# Side-chain swaps in a nanobody against a DUF4325 domain-containing protein

The target is a bacterial DUF4325 domain-containing protein.

Target sequence: MTTINDAMNEIKIGDVLHSSFAVSTEQGEMIFKLISNYFTQDNQVAVDFTNVDLIVSTFLNAAIGQLYGEYTTDYIQKHLTIENMSNEDLQVLKLVTDRAKEYFKDKRGFDNVFKKNFPNAEE

Starting nanobody, numbered sequentially along its chain: QVQLVESGGGLAQAGGSLRLSCAASGRTFGLKVMAWFRQPPGKEREFVAAGRVDSDDTYYADSVKGRFTISRDNAKNTVYLQMNSLKPEDTAVYYCAAVRGVGRNSNSRTIYWGQGTQVTVSS

In silico complex, binder last:
Amino acid sequence: MTTINDAMNEIKIGDVLHSSFAVSTEQGEMIFKLISNYFTQDNQVAVDFTNVDLIVSTFLNAAIGQLYGEYTTDYIQKHLTIENMSNEDLQVLKLVTDRAKEYFKDKRGFDNVFKKNFPNAEE
Amino acid sequence: QVQLVESGGGLAQAGGSLRLSCAASGRTFGLKVMAWFRQPPGKEREFVAAGRVDSDDTYYADSVKGRFTISRDNAKNTVYLQMNSLKPEDTAVYYCAAVRGVGRNSNSRTIYWGQGTQVTVSS
Repeated sequence: MTTINDAMNEIKIGDVLHSSFAVSTEQGEMIFKLISNYFTQDNQVAVDFTNVDLIVSTFLNAAIGQLYGEYTTDYIQKHLTIENMSNEDLQVLKLVTDRAKEYFKDKRGFDNVFKKNFPNAEE
Repeated sequence: QVQLVESGGGLAQAGGSLRLSCAASGRTFGLKVMAWFRQPPGKEREFVAAGRVDSDDTYYADSVKGRFTISRDNAKNTVYLQMNSLKPEDTAVYYCAAVRGVGRNSNSRTIYWGQGTQVTVSS
């Protein structure tokens, strides 16, 4: 008889936000920080949208889209699971993540051109 | 099908007030959330305020907290947005949204949109 170790790490959006509305950047930043904490420990995490009645792109960009600026797509795919999101909300999420991937790809390209032209510029 | 009709938009001076209404008709049974969004000129549609149909839970964008109030008349299936202390930045097309909830066996959430009402706030 084998004991099952380690339950899947889970973020229940409605519980964390104390709200059925996932609509603001500030709410998204809370979720981003929680996901990032799991990722810095090299842990997987599931984000559960049960009882979230309104989800908008502003929230999803802050919570999920930002991850593409710090982690590779492959890393995110292996470590992040989305649960209990409607098909309509999944379509919004796809648009958000596709835009985030392109934005951070373009930003890195711009940073490389900037460094070539101004090699010792500091902020 | 749910039809949403906004009214009450128009011209206002800075510091003034307007009250928007959104009447829901058709198959309104099962709506969980009524919300207001706006689209400023040349910008993406952004969240303004939301309220649950079955409770007093509300949520406001930071930019409108303390100035705007969402309320609902359940007998009329109508949601209101009282907009006080208007600023030129509040100029936008305001959209009503209604969210039909997902049942325990459904993975679909439907958002219905009104056609919008223009709000213009001068100087």

All structures and effects on binding described here come from computation, not from experiment.

## CDR2 and the target loop around F21

The first mutant combines the nanobody swaps K32Y, A50I and G51V, and is predicted to bind far more weakly than the starting design. Originally, K32 in CDR1 forms a salt bridge with target D53, while in CDR2 A50 rests against target F21 and G51 grazes it. The mutant cannot be placed reliably on the target. Larger side chains may crowd the aromatic ring or distort CDR2, but no single swap can be blamed. The starting design remains the reference.

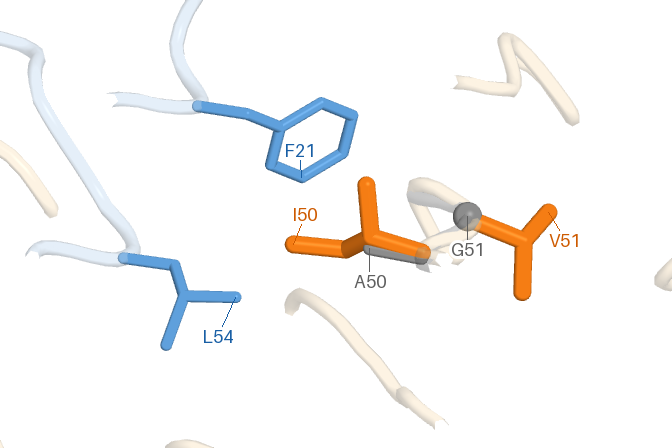
Swaps A50I and G51V, laid onto the starting pose near target F21 and L54, with old side chains gray, new ones orange and target residues blue. In every panel, a dashed line is a polar contact in that particular model; some don't hold up in repeat predictions, and the text doesn't count them.

With D57E alone, the nanobody is predicted to bind far more tightly. The aspartate only brushes target F21, whereas the glutamate lies against target S19, S20 and F21 and hydrogen-bonds to both serines, including the backbone of S20. The charge is unchanged, so the gain probably comes from the extra methylene bringing the carboxylate within reach of this loop. This mutant becomes the reference.

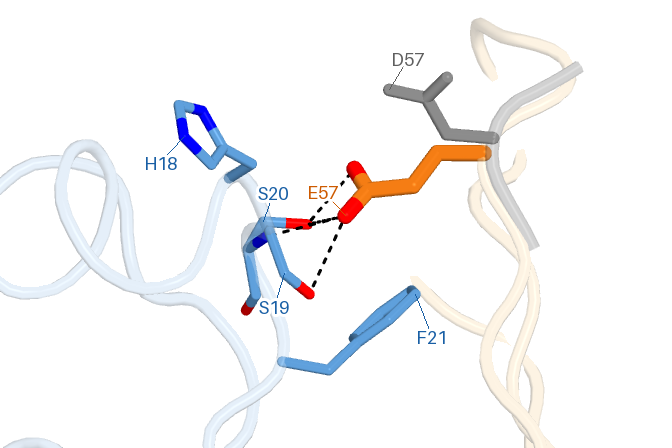
Swap D57E beside target H18, S19, S20 and F21.

Combining A35G, G51N and R52K gives a mutant predicted to bind much more weakly. K52 keeps the arginine's salt bridge to target D53 but loses its hydrogen bond to target S20 and its contact with target F21. G35 gives up a marginal contact with target L54, and N51 stays at the fringe of the interface. The lost contacts may contribute, as may altered backbone flexibility from adding one glycine and removing another. None of the swaps is kept.

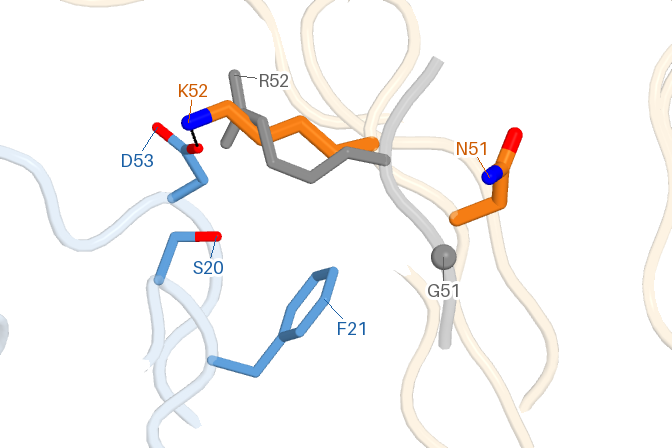
Swaps R52K and G51N with target S20, F21 and D53.

## CDR2 and CDR3 across the target's loops

The Y59N, R109Y mutant is predicted to bind far more weakly and is set aside. N59 still meets target F21 and V23, but lacks the tyrosine's contact with target Q27 and hydrogen bond to target S24. In CDR3, position 109 trades a salt bridge with target D53 for a hydrogen bond and close contact with target D89. Framework gains, a salt bridge from E44 to target R99 and contact between F47 and target V56, apparently do not compensate.

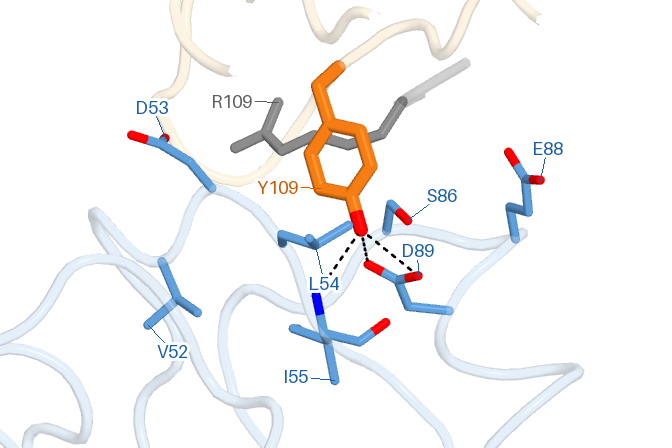
Swap R109Y among target residues including D53, S86, E88 and D89.

When E57K is paired with R109L, the nanobody is predicted to bind much more weakly, and the reference stands. No dependable pose emerges, so only the old contacts offer clues. Lysine cannot accept the hydrogen bonds that E57 receives from the target's serine loop, and leucine cannot reproduce the salt bridge between R109 and target D53. Either swap, or both, could be responsible.

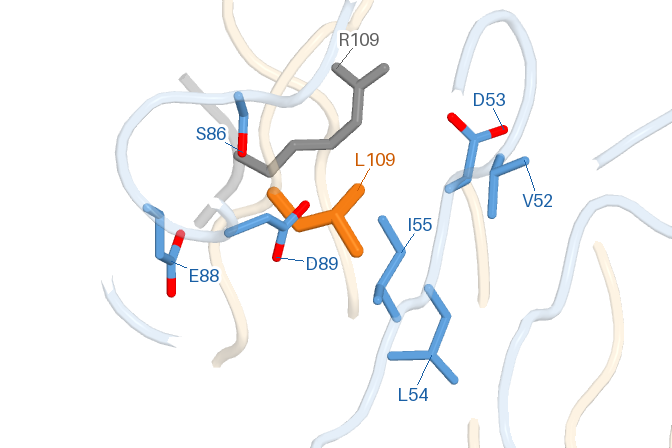
Swap R109L, laid onto the reference pose near target D53, S86 and D89.

## CDR1 and CDR2 between target S20 and D53

A mutant carrying V33S and T58I is predicted to bind more tightly. S33 preserves the valine's contact with target F21 and also meets target D53, forming a hydrogen bond. Position 58 loses its faint contact with target F21. Elsewhere, Y59 gains a hydrogen bond to target Q27 and V99 meets target L54, while R52 loses its hydrogen bond to target S20. A small hydroxyl beside a carboxylate is a plausible source of the gain, though the swaps are not separated here. Both enter the reference.

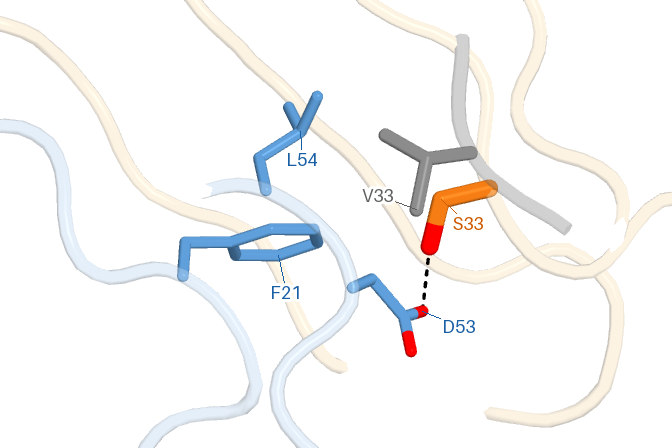
Swap V33S with target F21, D53 and L54.

The single swap E57A yields a nanobody predicted to bind more weakly. Alanine only skims target F21 and makes none of the glutamate's hydrogen bonds to target S19 and S20. Contact between R52 and target S20 also disappears, as does the hydrogen bond from Y59 to target Q27. This supports the idea that position 57 needs both reach and hydrogen-bond acceptors, and E57 is retained.

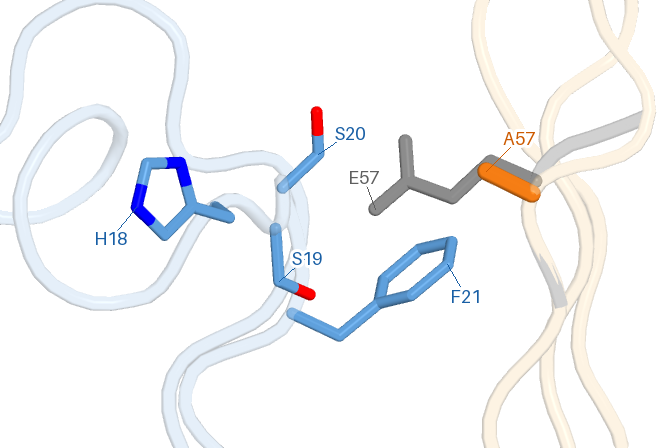
Swap E57A beside target H18, S19, S20 and F21.

With S33H, E57N and R109N together, the design is predicted to bind far more weakly and is not carried forward. In the reference, S33 hydrogen-bonds to target D53, E57 engages the target's serines, and R109 links the backbone of target D53 with target D89. The mutant's position on the target is too uncertain for its contacts to be read. Histidine may be too bulky at 33, and asparagine, like aspartate, too short at 57.

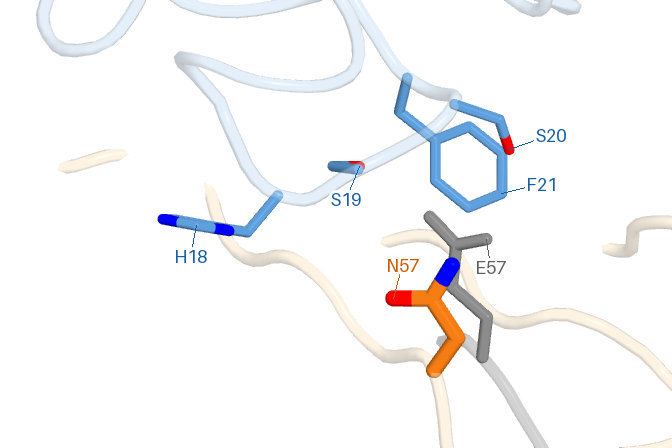
Swap E57N with target residues H18 through F21.

S33A, made on its own, is predicted to leave the nanobody binding far more weakly. Alanine still sits against target F21 but no longer contacts or hydrogen-bonds to target D53. V99 also parts from target L54, although R52 regains its hydrogen bond to target S20. Because the swap removes only a hydroxyl, which the original valine also lacks, that group appears to be what makes serine useful here. The reference keeps S33.

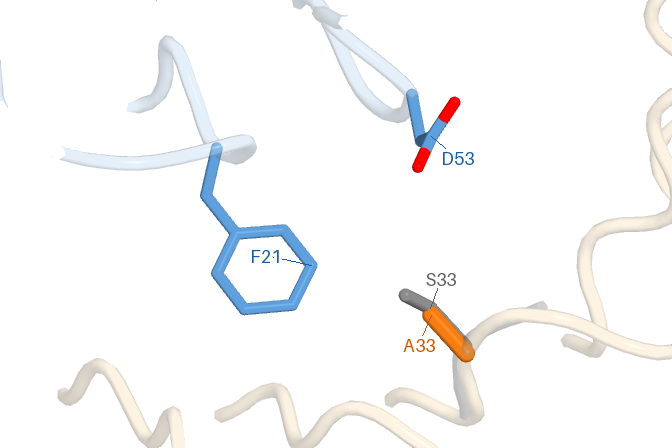
Swap S33A with target F21 and D53.

## Around target D53 and the N84–D89 segment

The mutant with K32L, S106E and R109Y is predicted to bind more weakly. L32 lies closer against target D53 than the lysine does, but E106 loses the serine's hydrogen bond to the backbone of target N84 and finds no lasting partner. Y109 leaves target D53, contacts target S86, and holds target D89 by a hydrogen bond in place of a salt bridge. The hydrogen bond from Y59 to target Q27 is also lost. Each swap shifts the charge in the negative direction, which may suit this acidic surface poorly. The reference is unchanged.

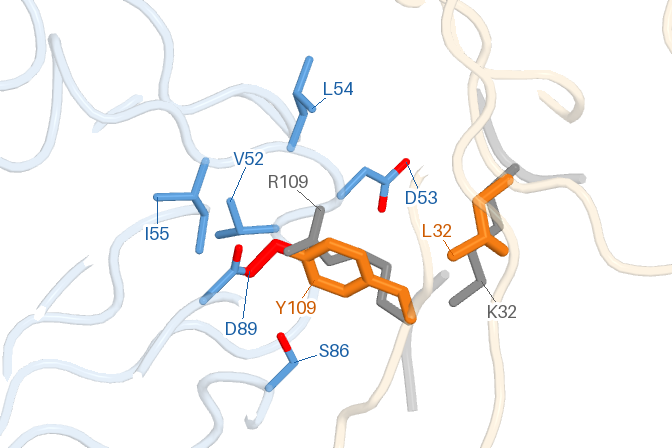
Swaps R109Y and K32L near target residues including D53, S86 and D89.

After N105I, the nanobody is predicted to bind about as tightly as before. The asparagine makes only glancing contact with target T50 and N84, and the isoleucine makes no consistent contact, as fits a peripheral position. Y59 loses its hydrogen bond to target Q27 here too, suggesting that this bond matters little. The swap is not adopted.

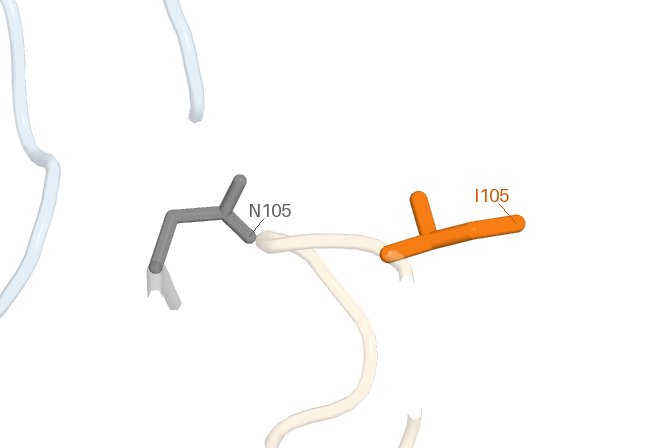
Swap N105I, with the reference laid onto the mutant's pose and no target residue near enough to draw.

Together, R52K, N107Y and I111T produce a mutant predicted to bind more tightly. K52 keeps the salt bridge to target D53 and the contact with target S20, and adds contact with target F21. Y107 exchanges close contact with target N84 for light contact along target N84 to N87. Where I111 merely grazes target L54, T111 hydrogen-bonds to target E88 through both backbone and side chain. These new bonds could explain the gain despite the loss of Y59's hydrogen bond to target Q27, but no swap is isolated. All three pass into the reference.

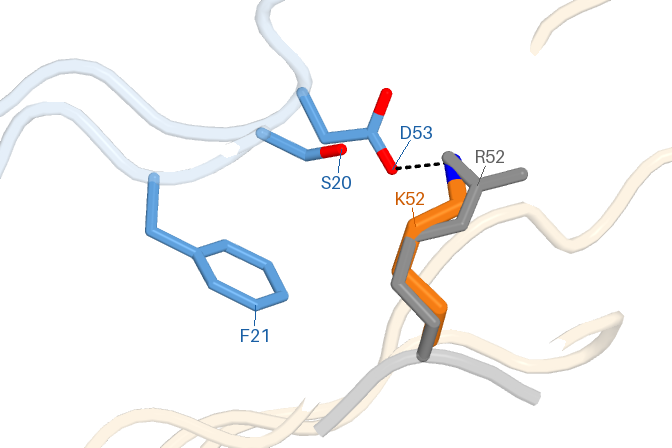
Swap R52K with target S20, F21 and D53.

K32R leaves predicted binding essentially unchanged. Arginine keeps the lysine's contact with target D53 and adds a salt bridge to it, while framework E44 pairs with target R99. The contacts do not explain why these additions bring no benefit. K32 stays in the reference.

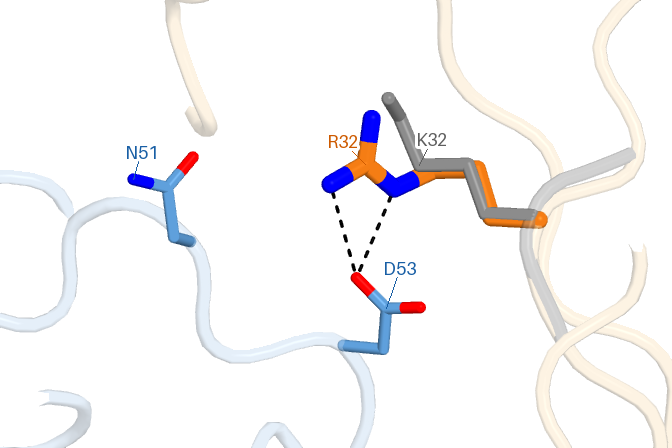
Swap K32R beside target N51 and D53.

The R109T mutant is predicted to bind about as tightly as the reference. Arginine hydrogen-bonds to target S86 and the backbone of target D53 and forms a salt bridge with target D89, whereas threonine only brushes target S86 and E88. Meanwhile, S106 moves its hydrogen bond from the backbone of target N84 to that of target N51. CDR3 may adjust to compensate, so the earlier losses in mutants altered at 109 cannot simply be assigned to the missing arginine. The swap is not taken up.

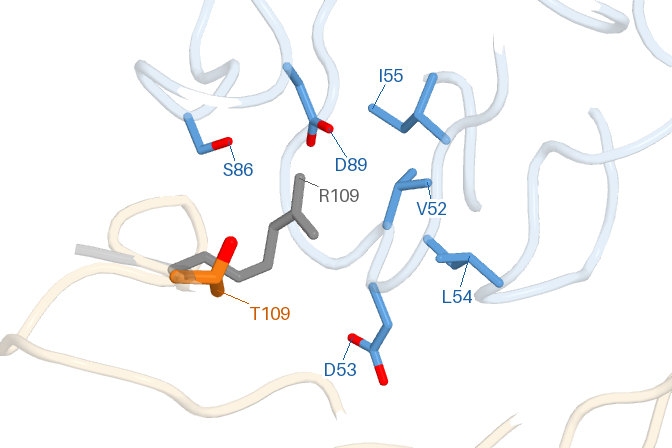
Swap R109T among target residues including D53, S86 and D89.

With T110K, predicted binding is neither appreciably tighter nor weaker. Both threonine and lysine lie at the edge of contact with target E88, and no salt bridge forms, so a nearby opposite charge seems insufficient by itself. V99 loses contact with target D53, and S106 its hydrogen bond to the backbone of target N84. The reference retains T110.

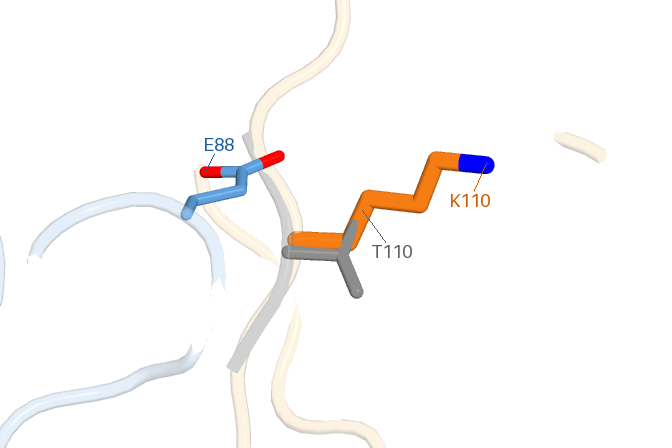
Swap T110K near target E88.

## The surface around target F21 and V23

A mutant combining S33N, G51Y and Y59T is predicted to bind far more weakly and is discarded. N33 still meets target F21, but its hydrogen bond goes to the backbone of target D53 instead of the side chain. Y51, despite its size, hardly reaches target F21, and T59 keeps that contact while losing target V23 and Q27. Close contacts also lapse between F37 and target L54, E57 and target S20, and V99 and target D53, suggesting a wider disturbance of the fit.

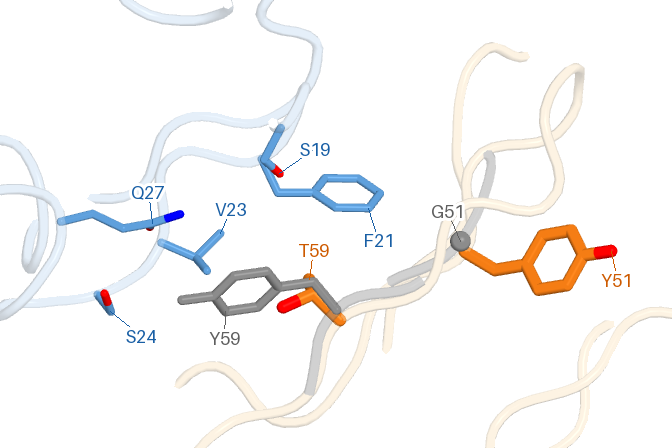
Swaps Y59T and G51Y with target S19, F21, V23, S24 and Q27.

## The whole interface

The best design carries V33S, R52K, D57E, T58I, N107Y and I111T. Its interface is modelled with confidence, and it is predicted to bind far more tightly than the starting nanobody.

Final sequence: QVQLVESGGGLAQAGGSLRLSCAASGRTFGLKSMAWFRQPPGKEREFVAAGKVDSDEIYYADSVKGRFTISRDNAKNTVYLQMNSLKPEDTAVYYCAAVRGVGRNSYSRTTYWGQGTQVTVSS

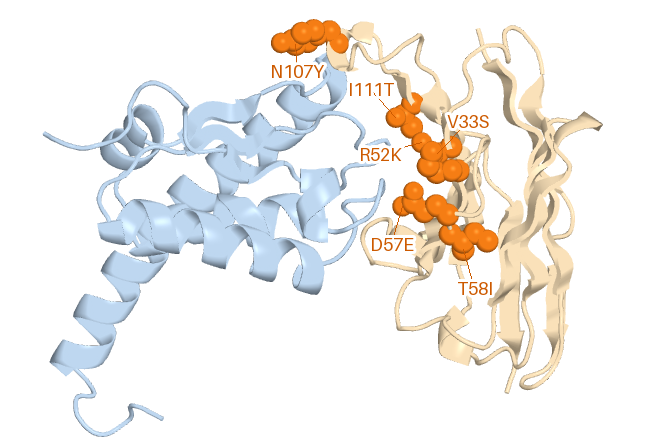
The final complex, with the target pale blue, the nanobody pale orange and side chains that differ from the start as orange spheres.

The predictions most clearly favor glutamate at nanobody position 57, long enough to hydrogen-bond to target S19 and S20, and serine at 33, offering a small hydroxyl to target D53. Single swaps support both. Combined swaps give less direct support for tyrosine at 59 across target F21, V23 and Q27, and threonine at 111 beside target E88. Every reference also has lysine or arginine at 52 to pair with target D53, and the unvaried framework residues F37 and F47 cover the hydrophobic target residues V23, L54 and V56.

The predictions argue against shortening residue 57 or removing the hydroxyl at 33 and, more tentatively, against enlarging 50 and 51, shrinking 59, or making the nanobody more negative opposite the target's acidic residues. Positions 32, 105, 109 and 110 each tolerate a single swap without benefit. Overall, the models favor polar side chains of suitable length around a snug contact with target F21, more than additional salt bridges.